The target is the AlpA family phage regulatory protein from Methylobacterium.

Target sequence: MTILQSLPPDIARRRIIGTRDAAAYCGVSEKTFRRMQAAGTIPEPLKLSIRKLGWRIGDLLDWQDCRQTGRAWKDCQGVNAASTPA

Starting nanobody binder, numbered sequentially along the chain: QVQLQESGGGLVQAGGSLRLSCAASGGTFSNSIMGWFRQAPGKEREFVAASDGIGGSTYYADSVRGRFTISRDNAKNTVYLEMNSLKPEDTAVYYCAADANSVPGSSSLEINFFWGQGTQVTVSS

Structure prediction before any mutation:
């Protein structure tokens, strides 16, 4: 049984990964990921320290779900952006 | 190398209390999920409690809610489990677990979650 399967889903979604792993998760280079961040097309990072950013796995999952609908991330987030995929 | 060291287990009578500690080293844990799981003989390992390093949120299995309290000291990379009103069904090996989010050389989402060796808690009736 994997660690992710052992954690309750609400807790597993709160795990934080750094820029390198987040870019890999999104299937792009770090350079492309930083450009997407600047353009606002991916979830906003958490500032873990003055020079370290992180992303919650749950936010990246929500972003992937949004992309599968063909919608821009800005259109999935907001008042009704809290969709919960099955 | 990441290491988790549990302590504080032992034998206690029903209704009693114990405090478990888990010291983590070999990584950065201040923003990590740290928590406790337990495994009784012949049973699957089950979730007990977790502390989110950002925001201070805590999470408990229904079977321990109101009796157990998780806390952490980020300066010491240590998580604690205060166990009160202990019952014989709390008897298990308790494992510390942590999500190390700055382990050198790691690139997999699934390999950054680490386990301690466990500490035995025995609650007699």
């Amino acid at each position: 049984m994997t660690i992710l399967q052992s954690l309750p889903p609400d807790i597993a979604r709160r795990r934080i990964i750094g820029t390198r792993d987040a870019a890999a998760y999104c299937g792009v280079s770090e350079k492309t990921f930083r450009r997407m961040q600047a353009a606002g097309t991916i979830p906003e990072p958490l500032k873990l320290s003055i020079r370290k950013l992180g992303w919650r796995i749950g936010d990246l999952l929500d972003w992937q779900d949004c992309r599968q609908t063909g919608r821009a991330w800005k259109d999935c987030q907001g008042v009704n952006a809290a969709s919960t995929p099955a | 190398q990441v290491q988790l060291q549990e302590s504080g287990g032992g034998l206690v009578q029903a209704g009693g209390s114990l405090r478990l500690s888990c010291a983590a080293s070999g990584g950065t844990f201040s923003n990590s999920i740290m928590g406790w799981f337990r495994q009784a003989p012949g049973k699957e390992r089950e979730f007990v409690a977790a502390s989110d390093g950002i925001g201070g949120s805590t999470y408990y299995a229904d079977s321990v809610r109101g009796r157990f309290t998780i806390s952490r000291d980020n300066a010491k990379n240590t998580v604690y489990l205060e166990m009160n009103s202990l019952k014989p069904e709390d008897t298990a090996v308790y494992y510390c677990a942590a999500d190390a989010n700055s382990v050198p050389g790691s690139s997999s989402l699934e390999i950054n979650f680490f386990w301690g060796q466990g500490t035995q808690v025995t609650v007699s009736s």

All structures and outcomes here are computational predictions of the binding interface, not measurements.

Does the F113L swap in the binder's CDR3 enhance binding to the target?

Prediction: No, binding is about the same. F113 rests against target I3 and L7, whereas the smaller leucine meets target Q5. The trade appears even, and the starting design stays.

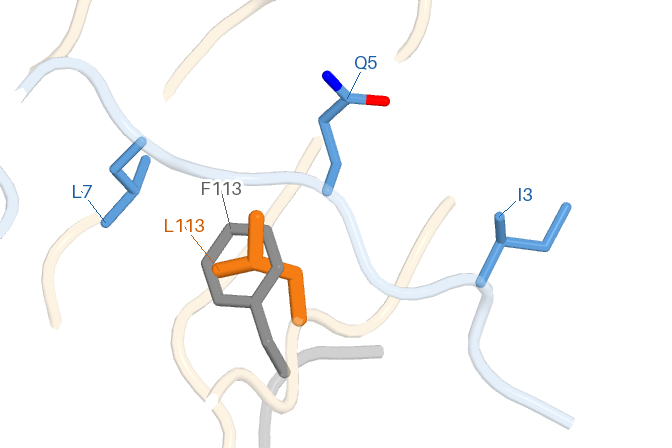
F113L, with the old side chain in gray, the new one in orange, and target I3, Q5 and L7 in blue. Each close-up shows one of several predicted models, with close polar atoms joined by dashes; the text counts only contacts that most of the models share.

What is the expected binding outcome of T58P/N112K?

Prediction: Probably improved binding, and both swaps are kept. Neither position touches the target steadily, before or after, but the binder shifts. Its S57 backbone gains a hydrogen bond to target R14, while its Y59 trades one for contact with target P8 and D10. Binder D52 loses its salt bridge to target R56. The benefit seems indirect and cannot be assigned to either swap.

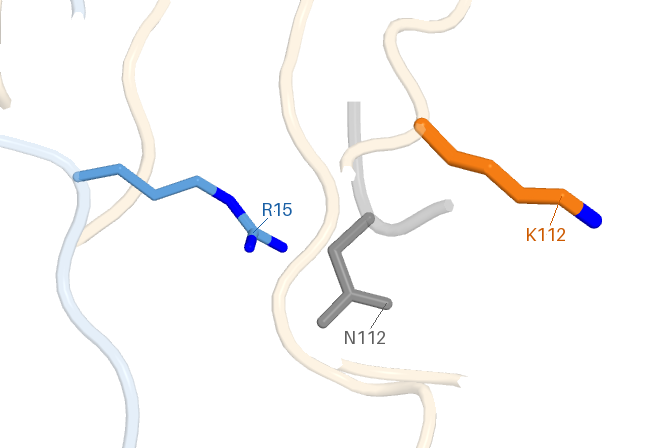
N112K, shown with target R15.

How is D99G expected to compare with the best design so far?

Prediction: Likely much impaired. In CDR3, D99 lies against target R15 and forms a salt bridge with it. Glycine offers neither charge nor side chain, which may explain why no reliable binding arrangement emerges.

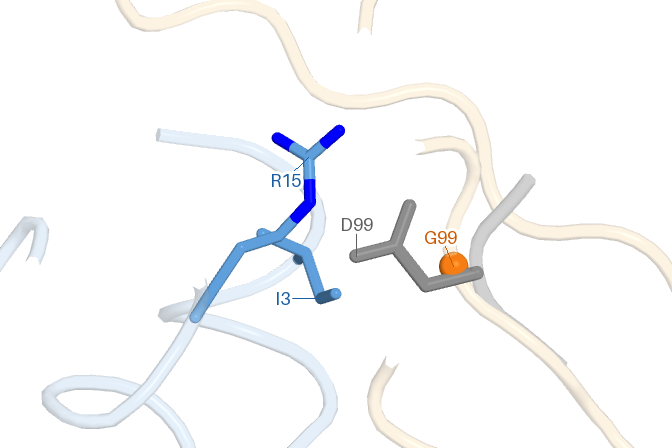
D99G, shown with target I3 and R15.

Would S108T make this binder worse or better at binding the target?

Prediction: Neither better nor worse. S108 in CDR3 hydrogen-bonds to target D21, which threonine only grazes, suggesting that this bond contributes little. Serine stays.

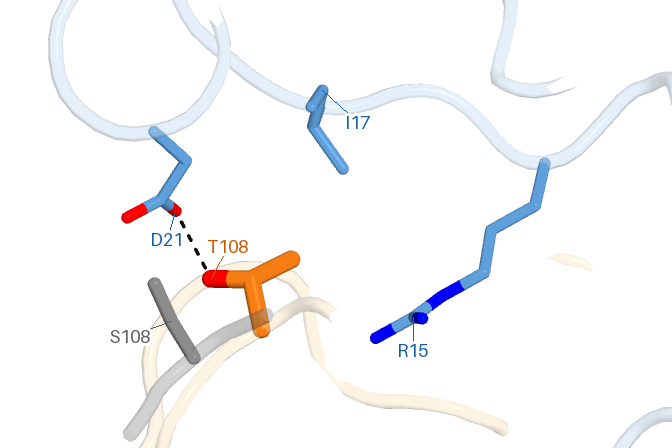
S108T, shown with target R15, I17 and D21.

How does I33L affect recognition of the target?

Prediction: Recognition suffers. I33 in CDR1 sits against target I11 and R15, and with leucine the binder cannot be placed with confidence. The two side chains are equally large and both nonpolar, so the position of the branch probably matters.

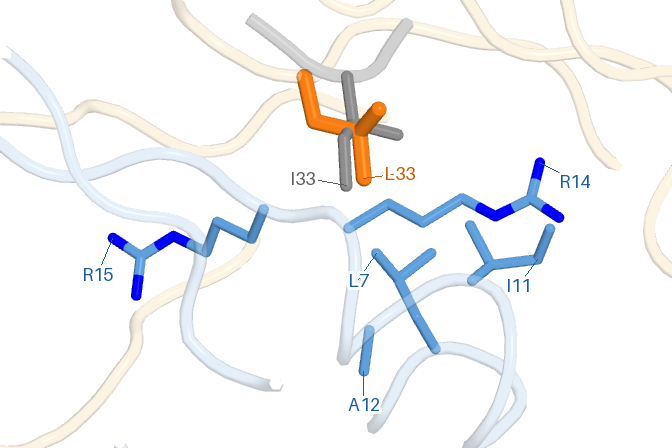
I33L, shown with target L7, I11, A12, R14 and R15.

Does I33L/D99Y enhance binding?

Prediction: No, it greatly reduces binding. The bound arrangement is uncertain. On top of the unfavorable leucine, a bulky neutral ring replaces the aspartate paired with target R15, plausibly compounding the damage.

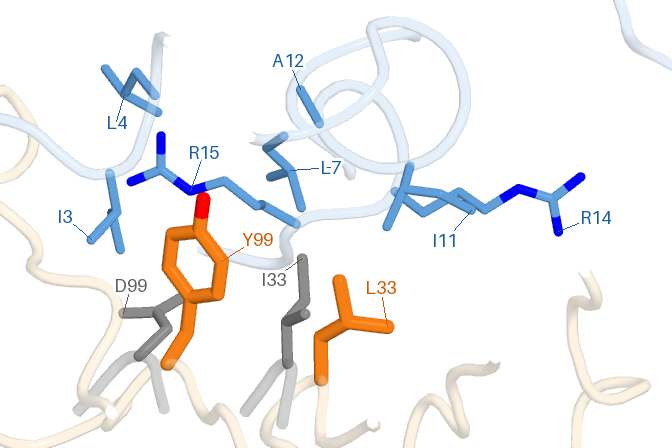
I33L/D99Y, shown with target residues including I3, I11 and R15.

What is the expected outcome of N101H?

Prediction: Probably unchanged binding. N101 in CDR3 just brushes target I16, and the histidine ring makes fuller contact. That brings no evident benefit, so asparagine stays.

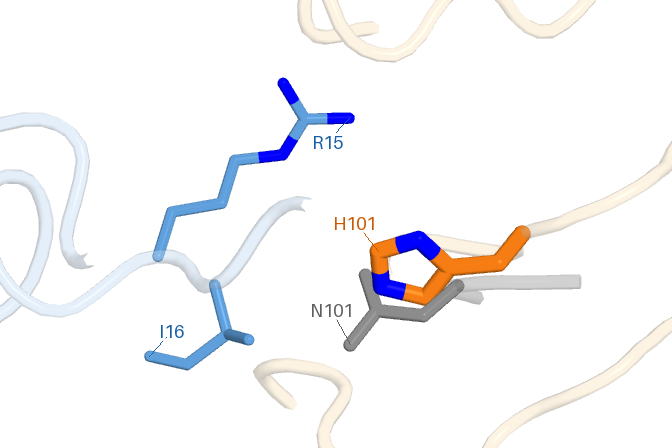
N101H, shown with target R15 and I16.

How should I54V/D99N fare against the best design so far?

Prediction: Likely much worse. No dependable complex emerges. Valine shortens the CDR2 side chain touching target I16, while asparagine keeps aspartate's shape but lacks the charge for target R15. The missing salt bridge is a plausible cause, though this trial does not separate the swaps.

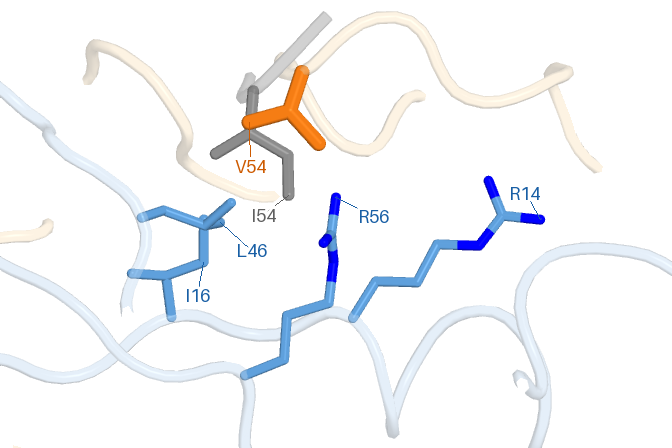
I54V, shown with target R14, I16, L46 and R56.

Would I33T/G56S make binding worse or better?

Prediction: Much worse. Threonine puts a polar group where isoleucine meets target I11 and R15, and serine replaces a flexible CDR2 glycine at the edge of target R14. Either could disturb the fit, but the modelled complex is too uncertain to tell.

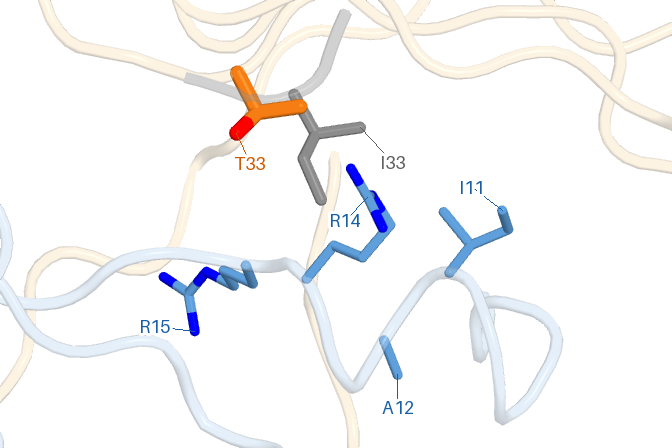
I33T, shown with target I11, A12, R14 and R15.

What does I111F do to recognition of the target?

Prediction: Recognition improves, and the swap is carried forward. I111 in CDR3 touches target L4 and R15. Phenylalanine contacts target I3, R15 and I57, and its backbone hydrogen-bonds to that of I3. The larger ring seems to fill a mostly nonpolar patch while aligning the two backbones.

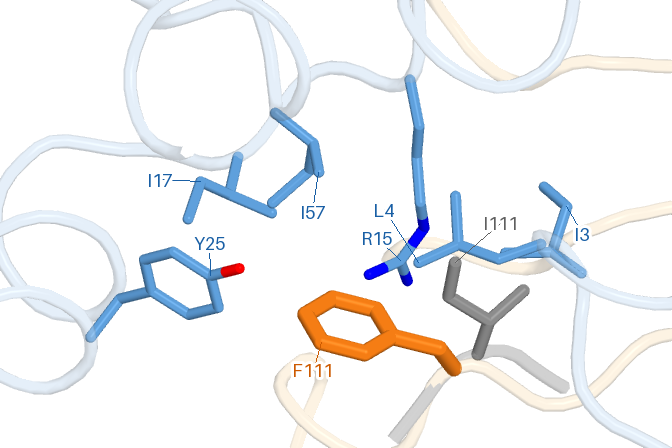
I111F, shown with target I3, L4, R15, I17, Y25 and I57.

Does G56D enhance binding?

Prediction: No, it sharply reduces binding. Glycine hardly reaches target R14, whereas aspartate forms a salt bridge with target R56, as binder D52 now does too. However, binder I33, D99 and F113 lose contact with target L7, I3 and S6, respectively. The new charge pairs may come at the cost of close packing elsewhere.

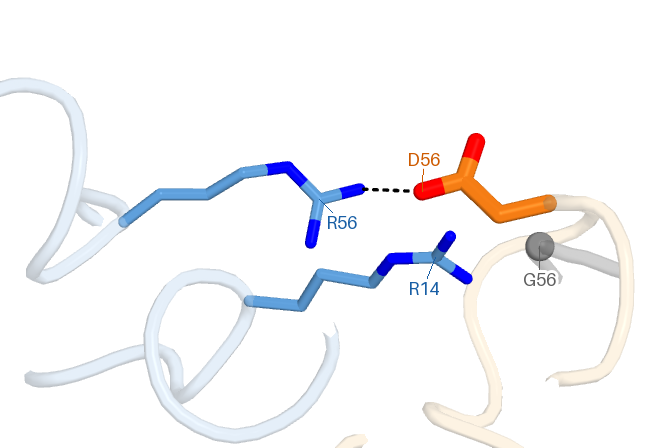
G56D, shown with target R14 and R56.

What binding outcome is expected for D52G/S108D?

Prediction: Probably greatly diminished binding. The binder finds no convincing placement. Glycine removes D52's packing and salt bridge with target R14, while aspartate puts a negative charge where S108 hydrogen-bonds to the acidic target D21. Lost attraction, new repulsion or both could be responsible.

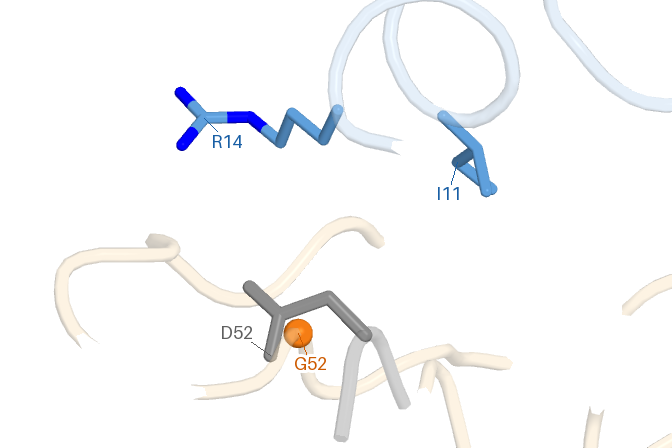
D52G, shown with target I11 and R14.

How does F113L compare with the best design so far, which now carries T58P/I111F/N112K?

Prediction: Likely improved, and the swap is kept. Leucine retains phenylalanine's contacts with target I3 and L7 and gives up target S6, which does not itself explain the gain. The same swap is neutral in the first trial, so the smaller side chain may fit better in the altered loop.

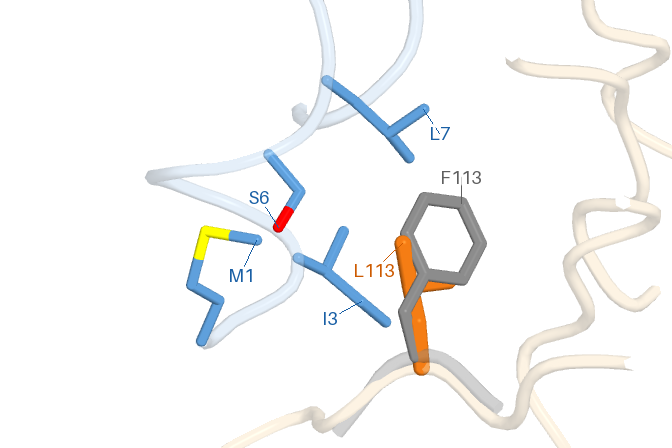
F113L, shown with target M1, I3, S6 and L7.

Would N101D make this binder worse or better?

Prediction: Better, and it joins the best design so far. Asparagine only skims target R15 and I16, but the similarly sized aspartate forms a salt bridge with R15. Binder N31 moves from target L48 to I16 and gains a backbone hydrogen bond to R15, although binder I33 loses target I11. Given histidine's lack of effect, charge is the likely advantage.

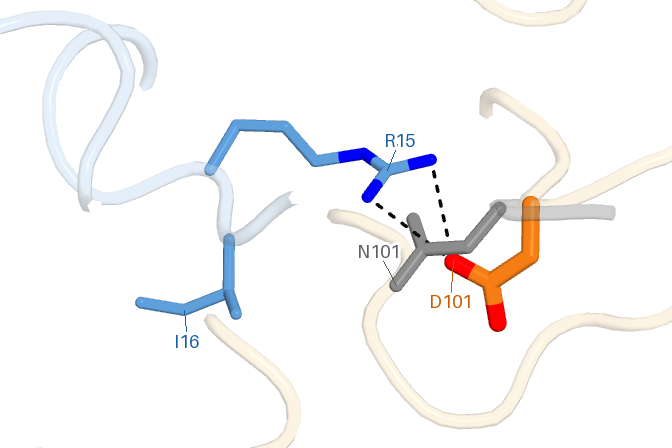
N101D, shown with target R15 and I16.

How does D101E/L113F affect recognition?

Prediction: Recognition suffers badly. The longer glutamate pairs with target K52 instead of R15, and binder N31 also loses its bond to R15. Phenylalanine touches target I3 and L7 but lacks the backbone hydrogen bond that L113 now makes with target M1. Both swaps may contribute.

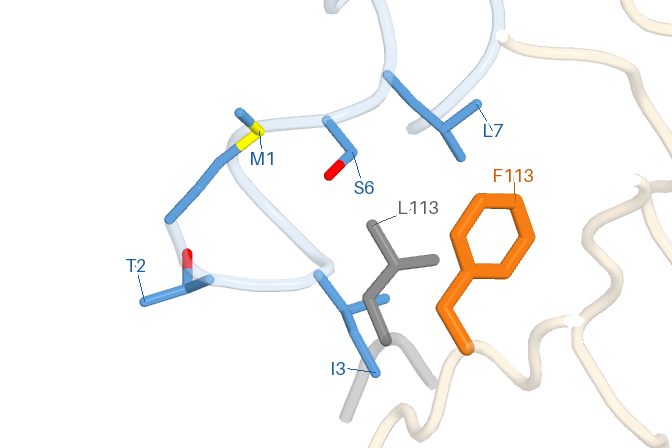
L113F, shown with target M1, T2, I3, S6 and L7.

Does G56D/E110S enhance binding?

Prediction: Yes, it enhances binding, and both swaps are kept. This time D56 turns glycine's faint contact with target R14 into a salt bridge, while binder position 110 only grazes target T2 either way. Binder I33 regains target I11 and binder D52 pairs with target R56, though the binder's S108 loses its bond to target D21.

Because G56D alone fares poorly earlier, its effect seems to depend on context. E110S, which removes a negative charge, or the intervening swaps may make the difference.

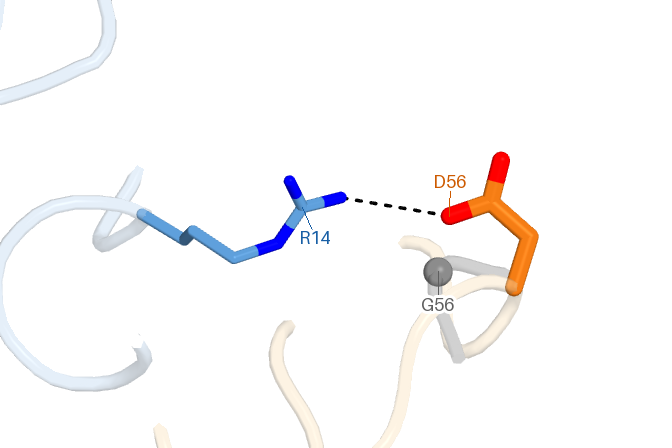
G56D, shown with target R14.

What is the expected outcome of F111W?

Prediction: Probably much weaker binding. Tryptophan keeps the backbone bond and the contacts with target I3, I17, Y25 and I57, but exchanges target R15 for T2. Nearby, binder L109 loses target I17 and D21, suggesting that the double ring crowds the loop.

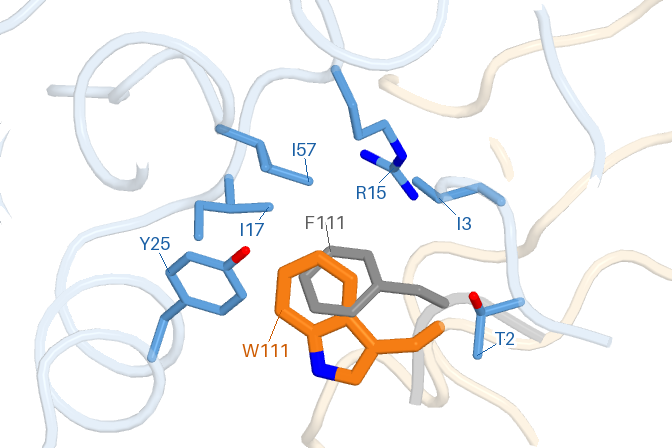
F111W, shown with target T2, I3, R15, I17, Y25 and I57.

How is D99Q expected to compare with the best design so far?

Prediction: Likely severely impaired. Glutamine still touches target R15 but loses the salt bridge and the contact with target I3. Hydrogen bonds appear elsewhere, yet the backbone bonds from binder N31 and F111 to target R15 and I3 disappear. As with the other replacements of D99, the missing charge is a likely cause.

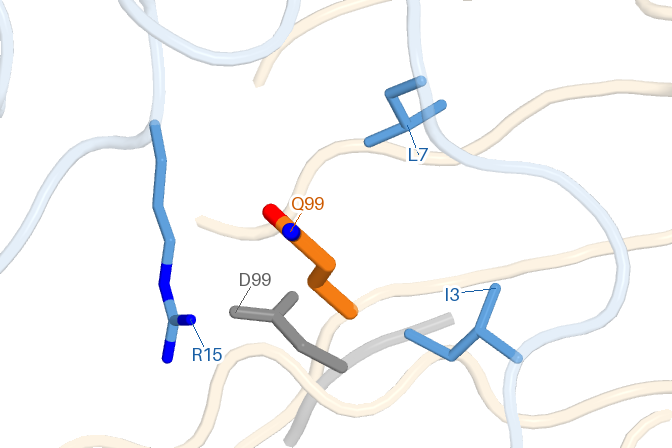
D99Q, shown with target I3, L7 and R15.

Which design is best overall?

It carries G56D/T58P/N101D/E110S/I111F/N112K/F113L and is predicted to bind far better than the start, with a confidently modelled interface.

Final sequence: QVQLQESGGGLVQAGGSLRLSCAASGGTFSNSIMGWFRQAPGKEREFVAASDGIGDSPYYADSVRGRFTISRDNAKNTVYLEMNSLKPEDTAVYYCAADADSVPGSSSLSFKLFWGQGTQVTVSS

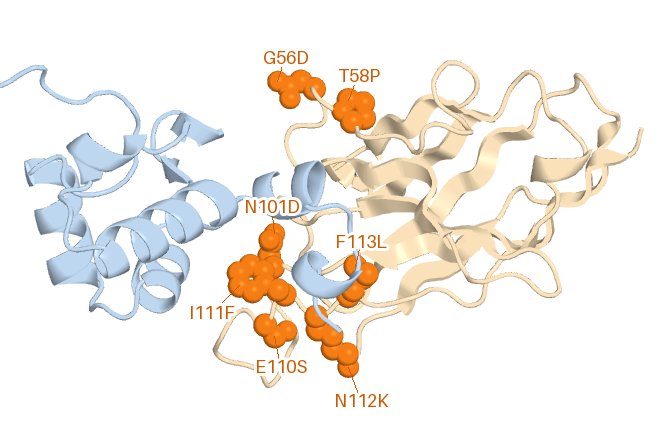
The final complex, with the target in pale blue, the binder in pale orange and side chains that differ from the start as orange spheres.

What does this target want from a binder?

The predictions favor short acidic side chains around its arginines. Binder D99 and D101 pair with target R15, binder D52 and D56 pair with target R14, and D52 also reaches target R56. The case for D99 is strongest, while D56 suits only some backgrounds.

They also favor closely fitted nonpolar side chains: binder I33 against target L7, I11 and R15, and binder F111 among target I3, I17, Y25 and I57. Binder F111 and L113 add backbone hydrogen bonds to the target's N-terminal segment. The binder's aromatic F37, F47 and Y59, untested here, cover target L7, P8, D10 and I11.

The predictions disfavor neutral residues at binder position 99, leucine at 33 and tryptophan at 111. Removing D52, lengthening D101 or making I33 polar also looks risky, although each is tested only alongside another swap. An added salt bridge appears most useful when most of the surrounding packing survives.